The starting design is a nanobody (VHH) that sits against a largely helical patch of its target, a carrier domain-containing protein from Actinomycetes.

Target sequence: MTDRETLAGRQTPAGRETPAGDALDERFVELLRGVLPAAKRAEPITPDLDLKAAGLDSMATIELLLRLENAYRVTLPDSALNGRTFATPAAVWSAVEEQREA

Starting nanobody: EVQLVESGGGLVQPGGSLRLSCAASGFTFSDFDTGWVRQAPGKGLEWIGRIDNGGSTSYNPSLKSLVTISRDNSKNTLYLQMNSLRAEDTATYYCATASEDEETRRPTIYWGQGTTVTVSS

All structures and binding effects here come from computational prediction, not from experiments. Numbering runs sequentially along each chain, without an antibody scheme.

The binder's framework residues Val37, Leu45 and Trp47 gather around target Leu66, and Trp47 also covers target Met59, Ile62 and Glu63. From the binder's variable loops (CDRs), Arg50 forms a salt bridge with target Asp57, Glu100 forms another with target Lys52, and Ala98 and Ile109 rest against target Ile62. Each mutant edits the incumbent, the best binder so far, and is compared with it.

## Mutant 1

Q: What happens on changing glycine 35 to aspartate in CDR1, with threonine 97 to serine and isoleucine 109 to asparagine in CDR3?

A: The mutant ranks lower and has no reliable pose. Gly35 and Thr97 originally graze target Met59, while Ile109 covers target Ile62. Added polarity probably suits this greasy patch poorly, though no edit is isolated.

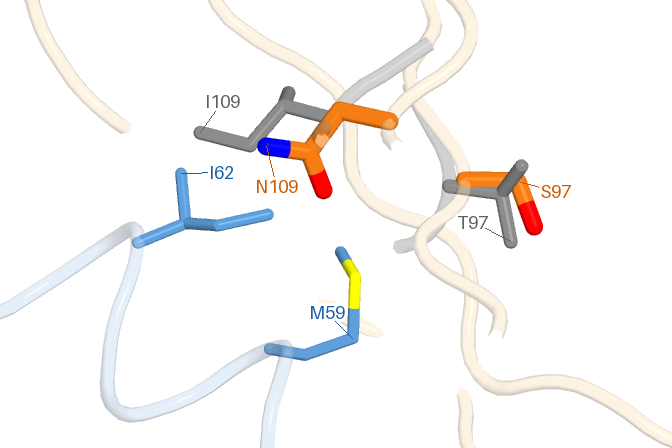
Isoleucine 109 to asparagine and threonine 97 to serine, overlaid on the incumbent's pose, with old side chains gray, new ones orange and target Met59 and Ile62 blue. These views use one predicted model apiece and draw its polar contacts as dashes; the text counts only contacts that most of the models share.

## Mutant 2

Q: What about aspartate 33 to histidine in CDR1, plus glutamate 100 to aspartate and isoleucine 109 to methionine in CDR3?

A: Predicted binding is weaker, and the placement is uncertain. Removing Asp33's charge near target Asp57 looks helpful, but shortening the salt-bridging Glu100 or reshaping Ile109 may cost more.

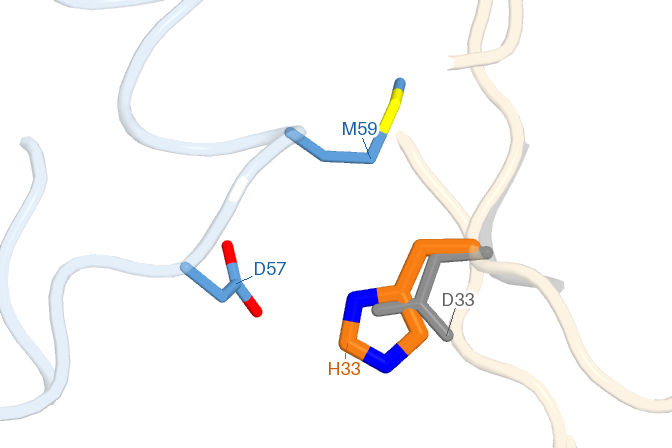
Aspartate 33 to histidine, overlaid on the incumbent's pose beside target Asp57 and Met59.

## Mutant 3

Q: How does arginine 50 to isoleucine in CDR2 fare?

A: It ranks worse, with no dependable pose. Arginine both pairs with target Asp57 and lies against target Met59. Short, uncharged isoleucine cannot form that salt bridge, which likely explains the drop.

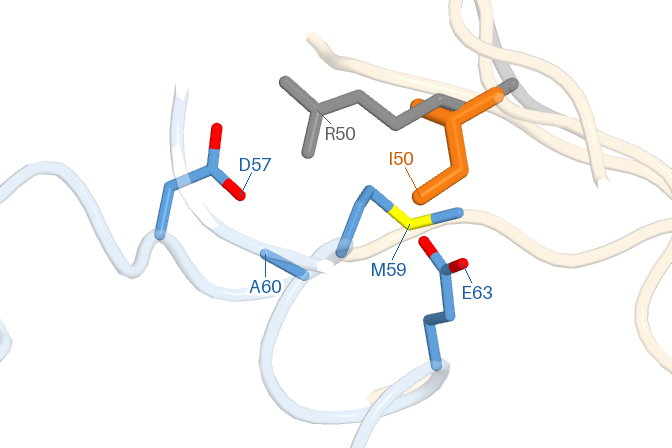
Arginine 50 to isoleucine, overlaid on the incumbent's pose near target Asp57 and Met59.

## Mutant 4

Q: What does proline 107 to alanine do in CDR3?

A: Predicted affinity is lower, and the pose becomes unclear. Pro107 only brushes target Leu81 and Asn82, so contacts explain little. Its ring may help shape the loop.

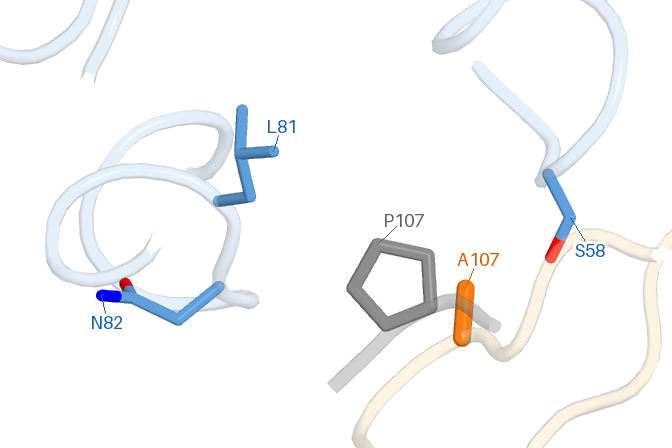
Proline 107 to alanine, with target Ser58, Leu81 and Asn82.

## Mutant 5

Q: Where does serine 56 to glycine in CDR2 rank?

A: About level, so the incumbent stays. The pose shifts, but neither residue makes a consistent contact with the target.

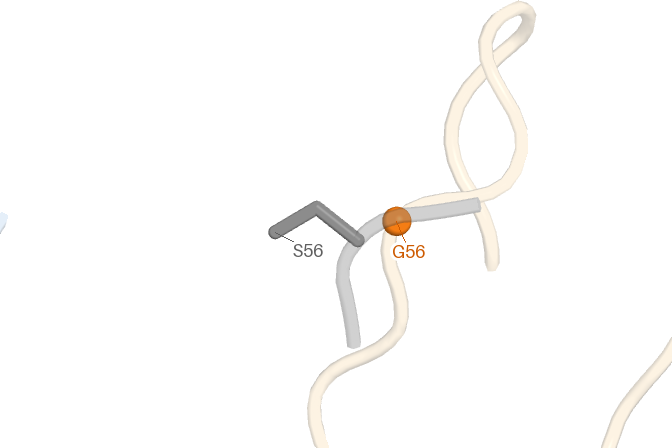
Serine 56 to glycine, with no target residue near enough to draw.

## Mutant 6

Q: What follows from changing alanine 96 to leucine, alanine 98 to methionine and glutamate 100 to tryptophan, all in CDR3?

A: This is expected to be a weaker binder, and it cannot be placed reliably. Ala96 originally skims target Met59, and Ala98 fits against target Ser58 and Ile62. Crowding there, or losing Glu100's salt bridge, could be responsible.

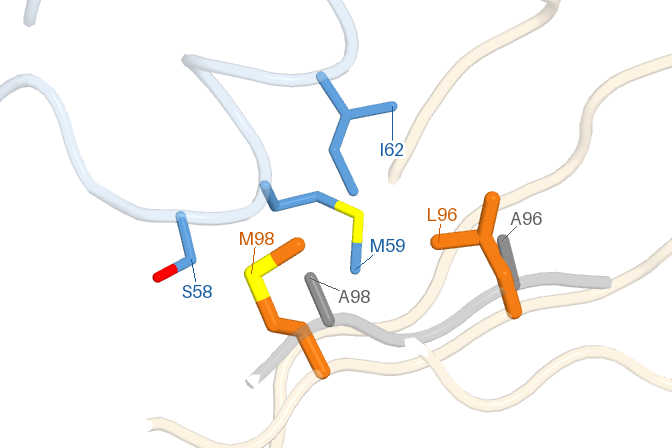
Alanine 98 to methionine and alanine 96 to leucine, with target Ser58, Met59 and Ile62.

## Mutant 7

Q: How does glycine 35 to serine in CDR1 combine with threonine 104 to aspartate and arginine 105 to glycine in CDR3?

A: The combination ranks lower, its pose unresolved. The old contacts hardly explain this: Gly35 grazes target Met59, Arg105 grazes target Gly83, and Thr104 has no regular partner.

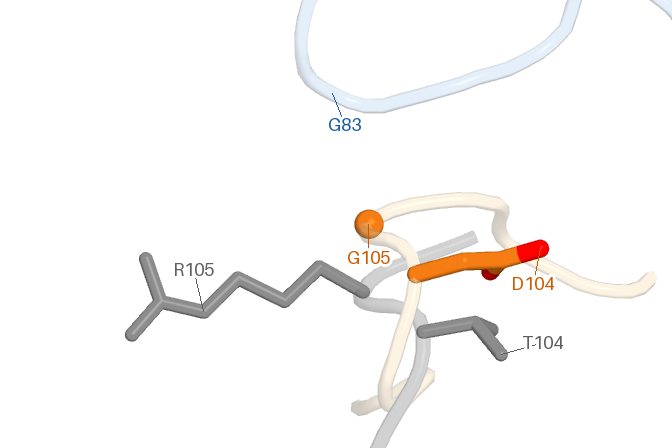
Arginine 105 to glycine and threonine 104 to aspartate, with target Gly83.

## Mutant 8

Q: What does proline 107 to leucine do in CDR3?

A: Predicted binding is stronger, and this becomes the incumbent. Where proline brushes target Leu81 and Asn82, leucine settles against target Ser58 and Thr61. Binder Arg105 also gains a backbone hydrogen bond with target Gly83. Since alanine ranks lower here, the gain probably reflects leucine's nonpolar reach more than proline's removal.

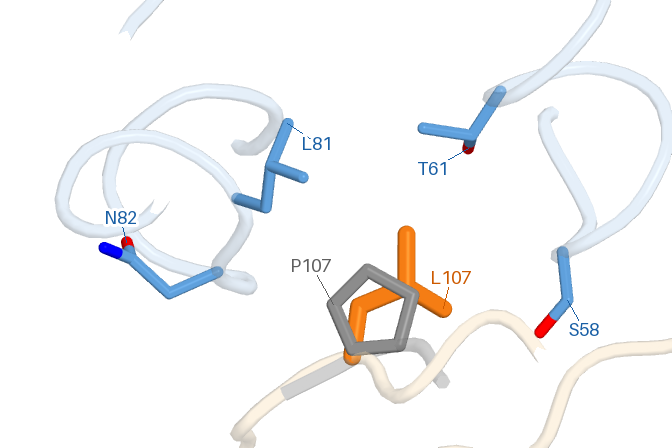
Proline 107 to leucine, with target Ser58, Thr61, Leu81 and Asn82.

## Mutant 9

Q: How does arginine 106 to serine in CDR3 fare?

A: The ranking is essentially unchanged, and the edit is not kept. Arg106 now only skims target Leu81 and Asn82, so serine apparently gives up little by losing touch.

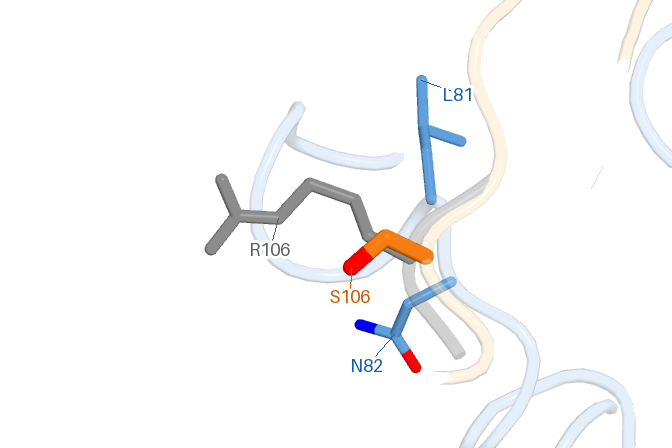
Arginine 106 to serine, with target Leu81 and Asn82.

## Mutant 10

Q: What about glutamate 100 to leucine in CDR3?

A: Predicted affinity is lower. The salt bridge with target Lys52 gives way to a glancing contact with target Gly83. Binder Arg105 no longer sits near that lysine's like charge, but this seems insufficient compensation.

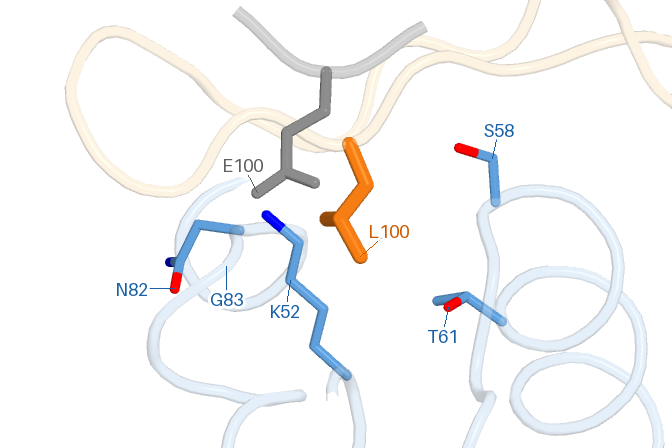
Glutamate 100 to leucine, with target Lys52, Gly83 and neighbors.

## Mutant 11

Q: What results from glycine 35 to serine, serine 56 to glycine and arginine 105 to aspartate, one edit per CDR?

A: The mutant ranks worse and lacks a trustworthy pose. Aspartate should remove Arg105's repulsion with target Lys52, and the edit at 56 is neutral alone in mutant 5. Suspicion therefore falls on Ser35, near target Met59, without proof.

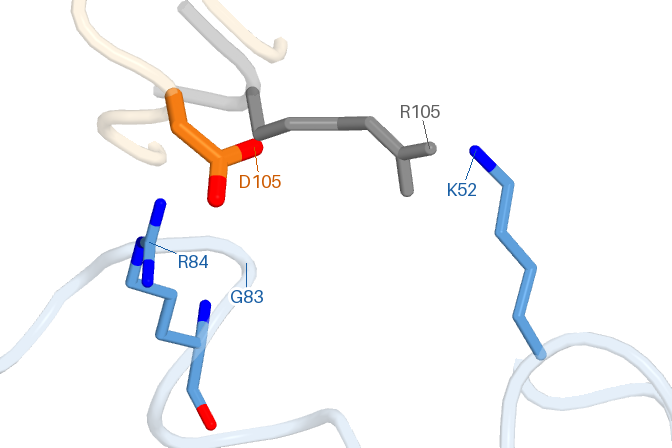
Arginine 105 to aspartate, with target Lys52, Gly83 and Arg84.

## Mutant 12

Q: How does glycine 35 to isoleucine in CDR1 fare with alanine 96 to leucine and leucine 107 to aspartate in CDR3?

A: Predicted binding is far weaker, with no clear placement. Two small residues beside target Met59 become bulky, and a charge replaces the leucine lying against target Ser58 and Thr61. Crowding and lost packing may both contribute.

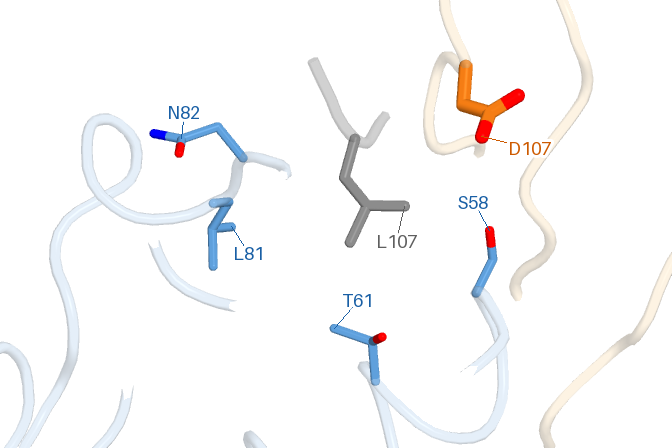
Leucine 107 to aspartate, overlaid on the incumbent's pose near target Ser58 and Thr61.

## Mutant 13

Q: Where does arginine 105 to tyrosine in CDR3 rank?

A: About the same, leaving the incumbent in place. The repulsion with target Lys52 disappears, while the hydrogen bond with target Gly83 survives. That bond joins two backbones, which may explain the tolerance.

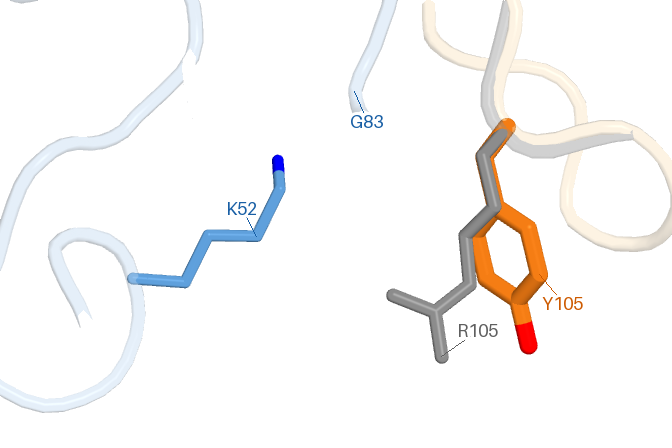
Arginine 105 to tyrosine, with target Lys52 and Gly83.

## Mutant 14

Q: What happens with arginine 50 to aspartate in CDR2, plus serine 99 to asparagine and glutamate 100 to glutamine in CDR3?

A: A weaker binder is expected, and its pose is doubtful. Ser99 only grazes target Ser58, so the likelier causes are losing both salt bridges and setting a negative charge opposite target Asp57.

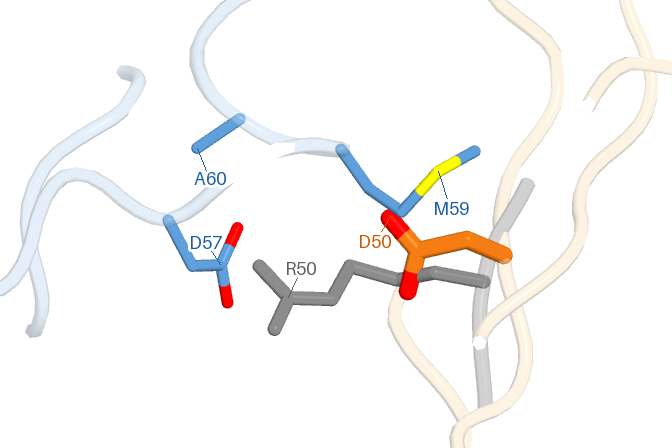
Arginine 50 to aspartate, with target Asp57, Met59 and Ala60.

## Mutant 15

Q: What does threonine 34 to phenylalanine do in CDR1?

A: It ranks higher and is carried forward. Both residues make only marginal contact with target Met59, so the contacts do not explain the gain.

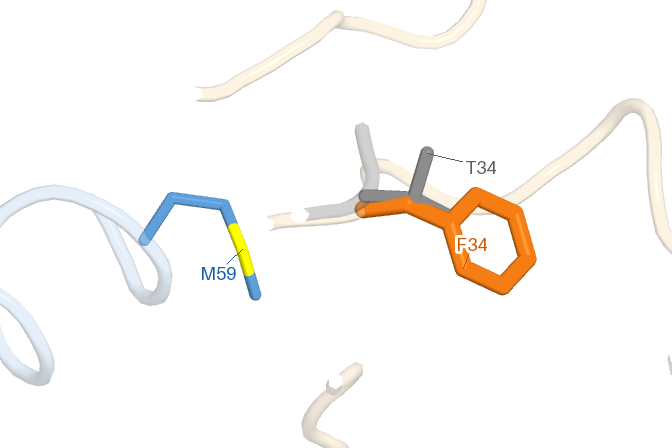
Threonine 34 to phenylalanine, with target Met59.

## Mutant 16

Q: What about phenylalanine 34 to isoleucine, arginine 50 to methionine and leucine 107 to aspartate, one per CDR?

A: Predicted affinity is far lower. Ile34 still skims target Met59, and Met50 keeps the packing there but loses the bridge to target Asp57. The incumbent's Leu107 rests on target Thr61 and shares a backbone hydrogen bond with target Leu81; Asp107 instead pairs with target Lys52 and hydrogen bonds to target Ser58. Binder Ala98 gains packing against target Ile62, yet the new contacts apparently cannot replace the old.

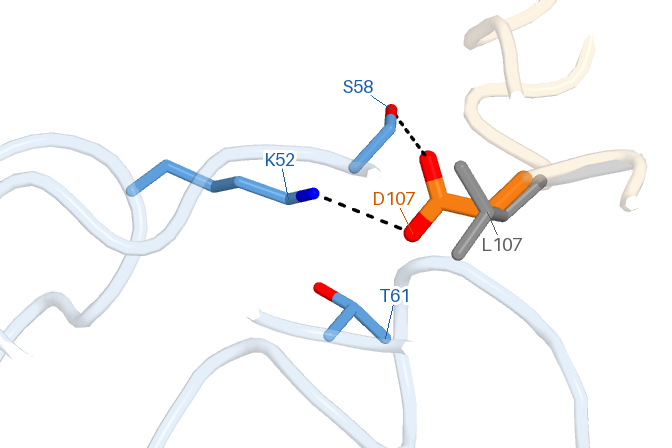
Leucine 107 to aspartate, with the old binder overlaid on the new pose near target Lys52, Ser58 and Thr61.

## Mutant 17

Q: What results from phenylalanine 32 to tyrosine, serine 56 to glycine and arginine 105 to aspartate, again one per CDR?

A: The mutant ranks better and becomes the incumbent. Positions 32 and 56 have no lasting target contact before or after. Asp105 keeps arginine's packing and backbone bond with target Gly83 and adds hydrogen bonds to the backbone of target Gly83 and Arg84. A carboxylate suits backbone NH groups, so this may help, but no edit is isolated, and mutant 11 ranks worse with the same aspartate.

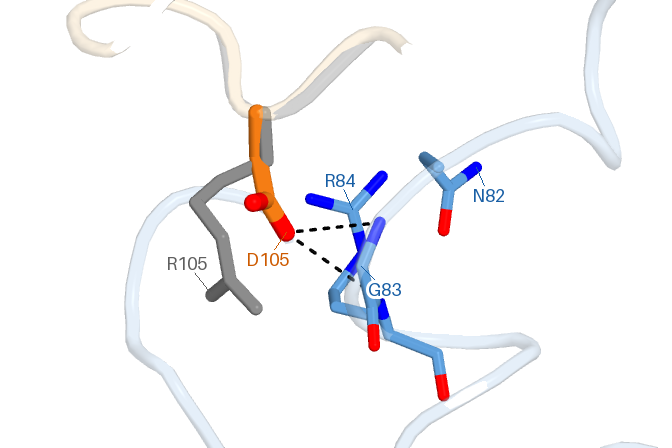
Arginine 105 to aspartate, with target Asn82, Gly83 and Arg84.

## What this target wants

Mutant 17 is the overall best, ranking far higher than the start with a confidently predicted interface. It carries Tyr32, Phe34, Gly56, Asp105 and Leu107.

Final nanobody: EVQLVESGGGLVQPGGSLRLSCAASGFTFSDYDFGWVRQAPGKGLEWIGRIDNGGGTSYNPSLKSLVTISRDNSKNTLYLQMNSLRAEDTATYYCATASEDEETDRLTIYWGQGTTVTVSS

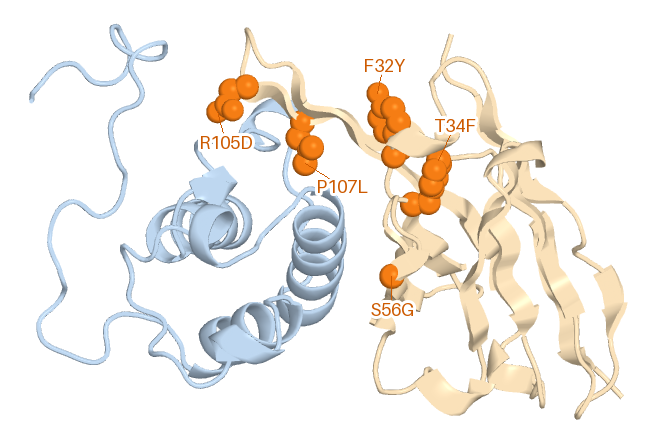
The final complex, with the target pale blue, the binder pale orange and side chains that differ from the start as orange spheres.

The predictions favor nonpolar cover for the target's helical face: binder Val37 and Leu45 on target Leu66, Trp47 and Ile109 on target Ile62, and Leu107 on target Thr61. They also favor a long, positive side chain at 50, where arginine pairs with target Asp57.

At the target's loop, the favored design makes backbone hydrogen bonds through Leu107 and Asp105, although aspartate's own contribution is unproven. Phenylalanine at binder position 34 improves the ranking for reasons the contacts leave open.

The predictions argue against replacing Arg50, putting alanine at 107 or putting leucine at 100, even though Glu100's salt bridge is not among the final contacts. Aspartate at 107 and larger residues at 35 and 96 also look unfavorable, but that evidence comes only from combined edits.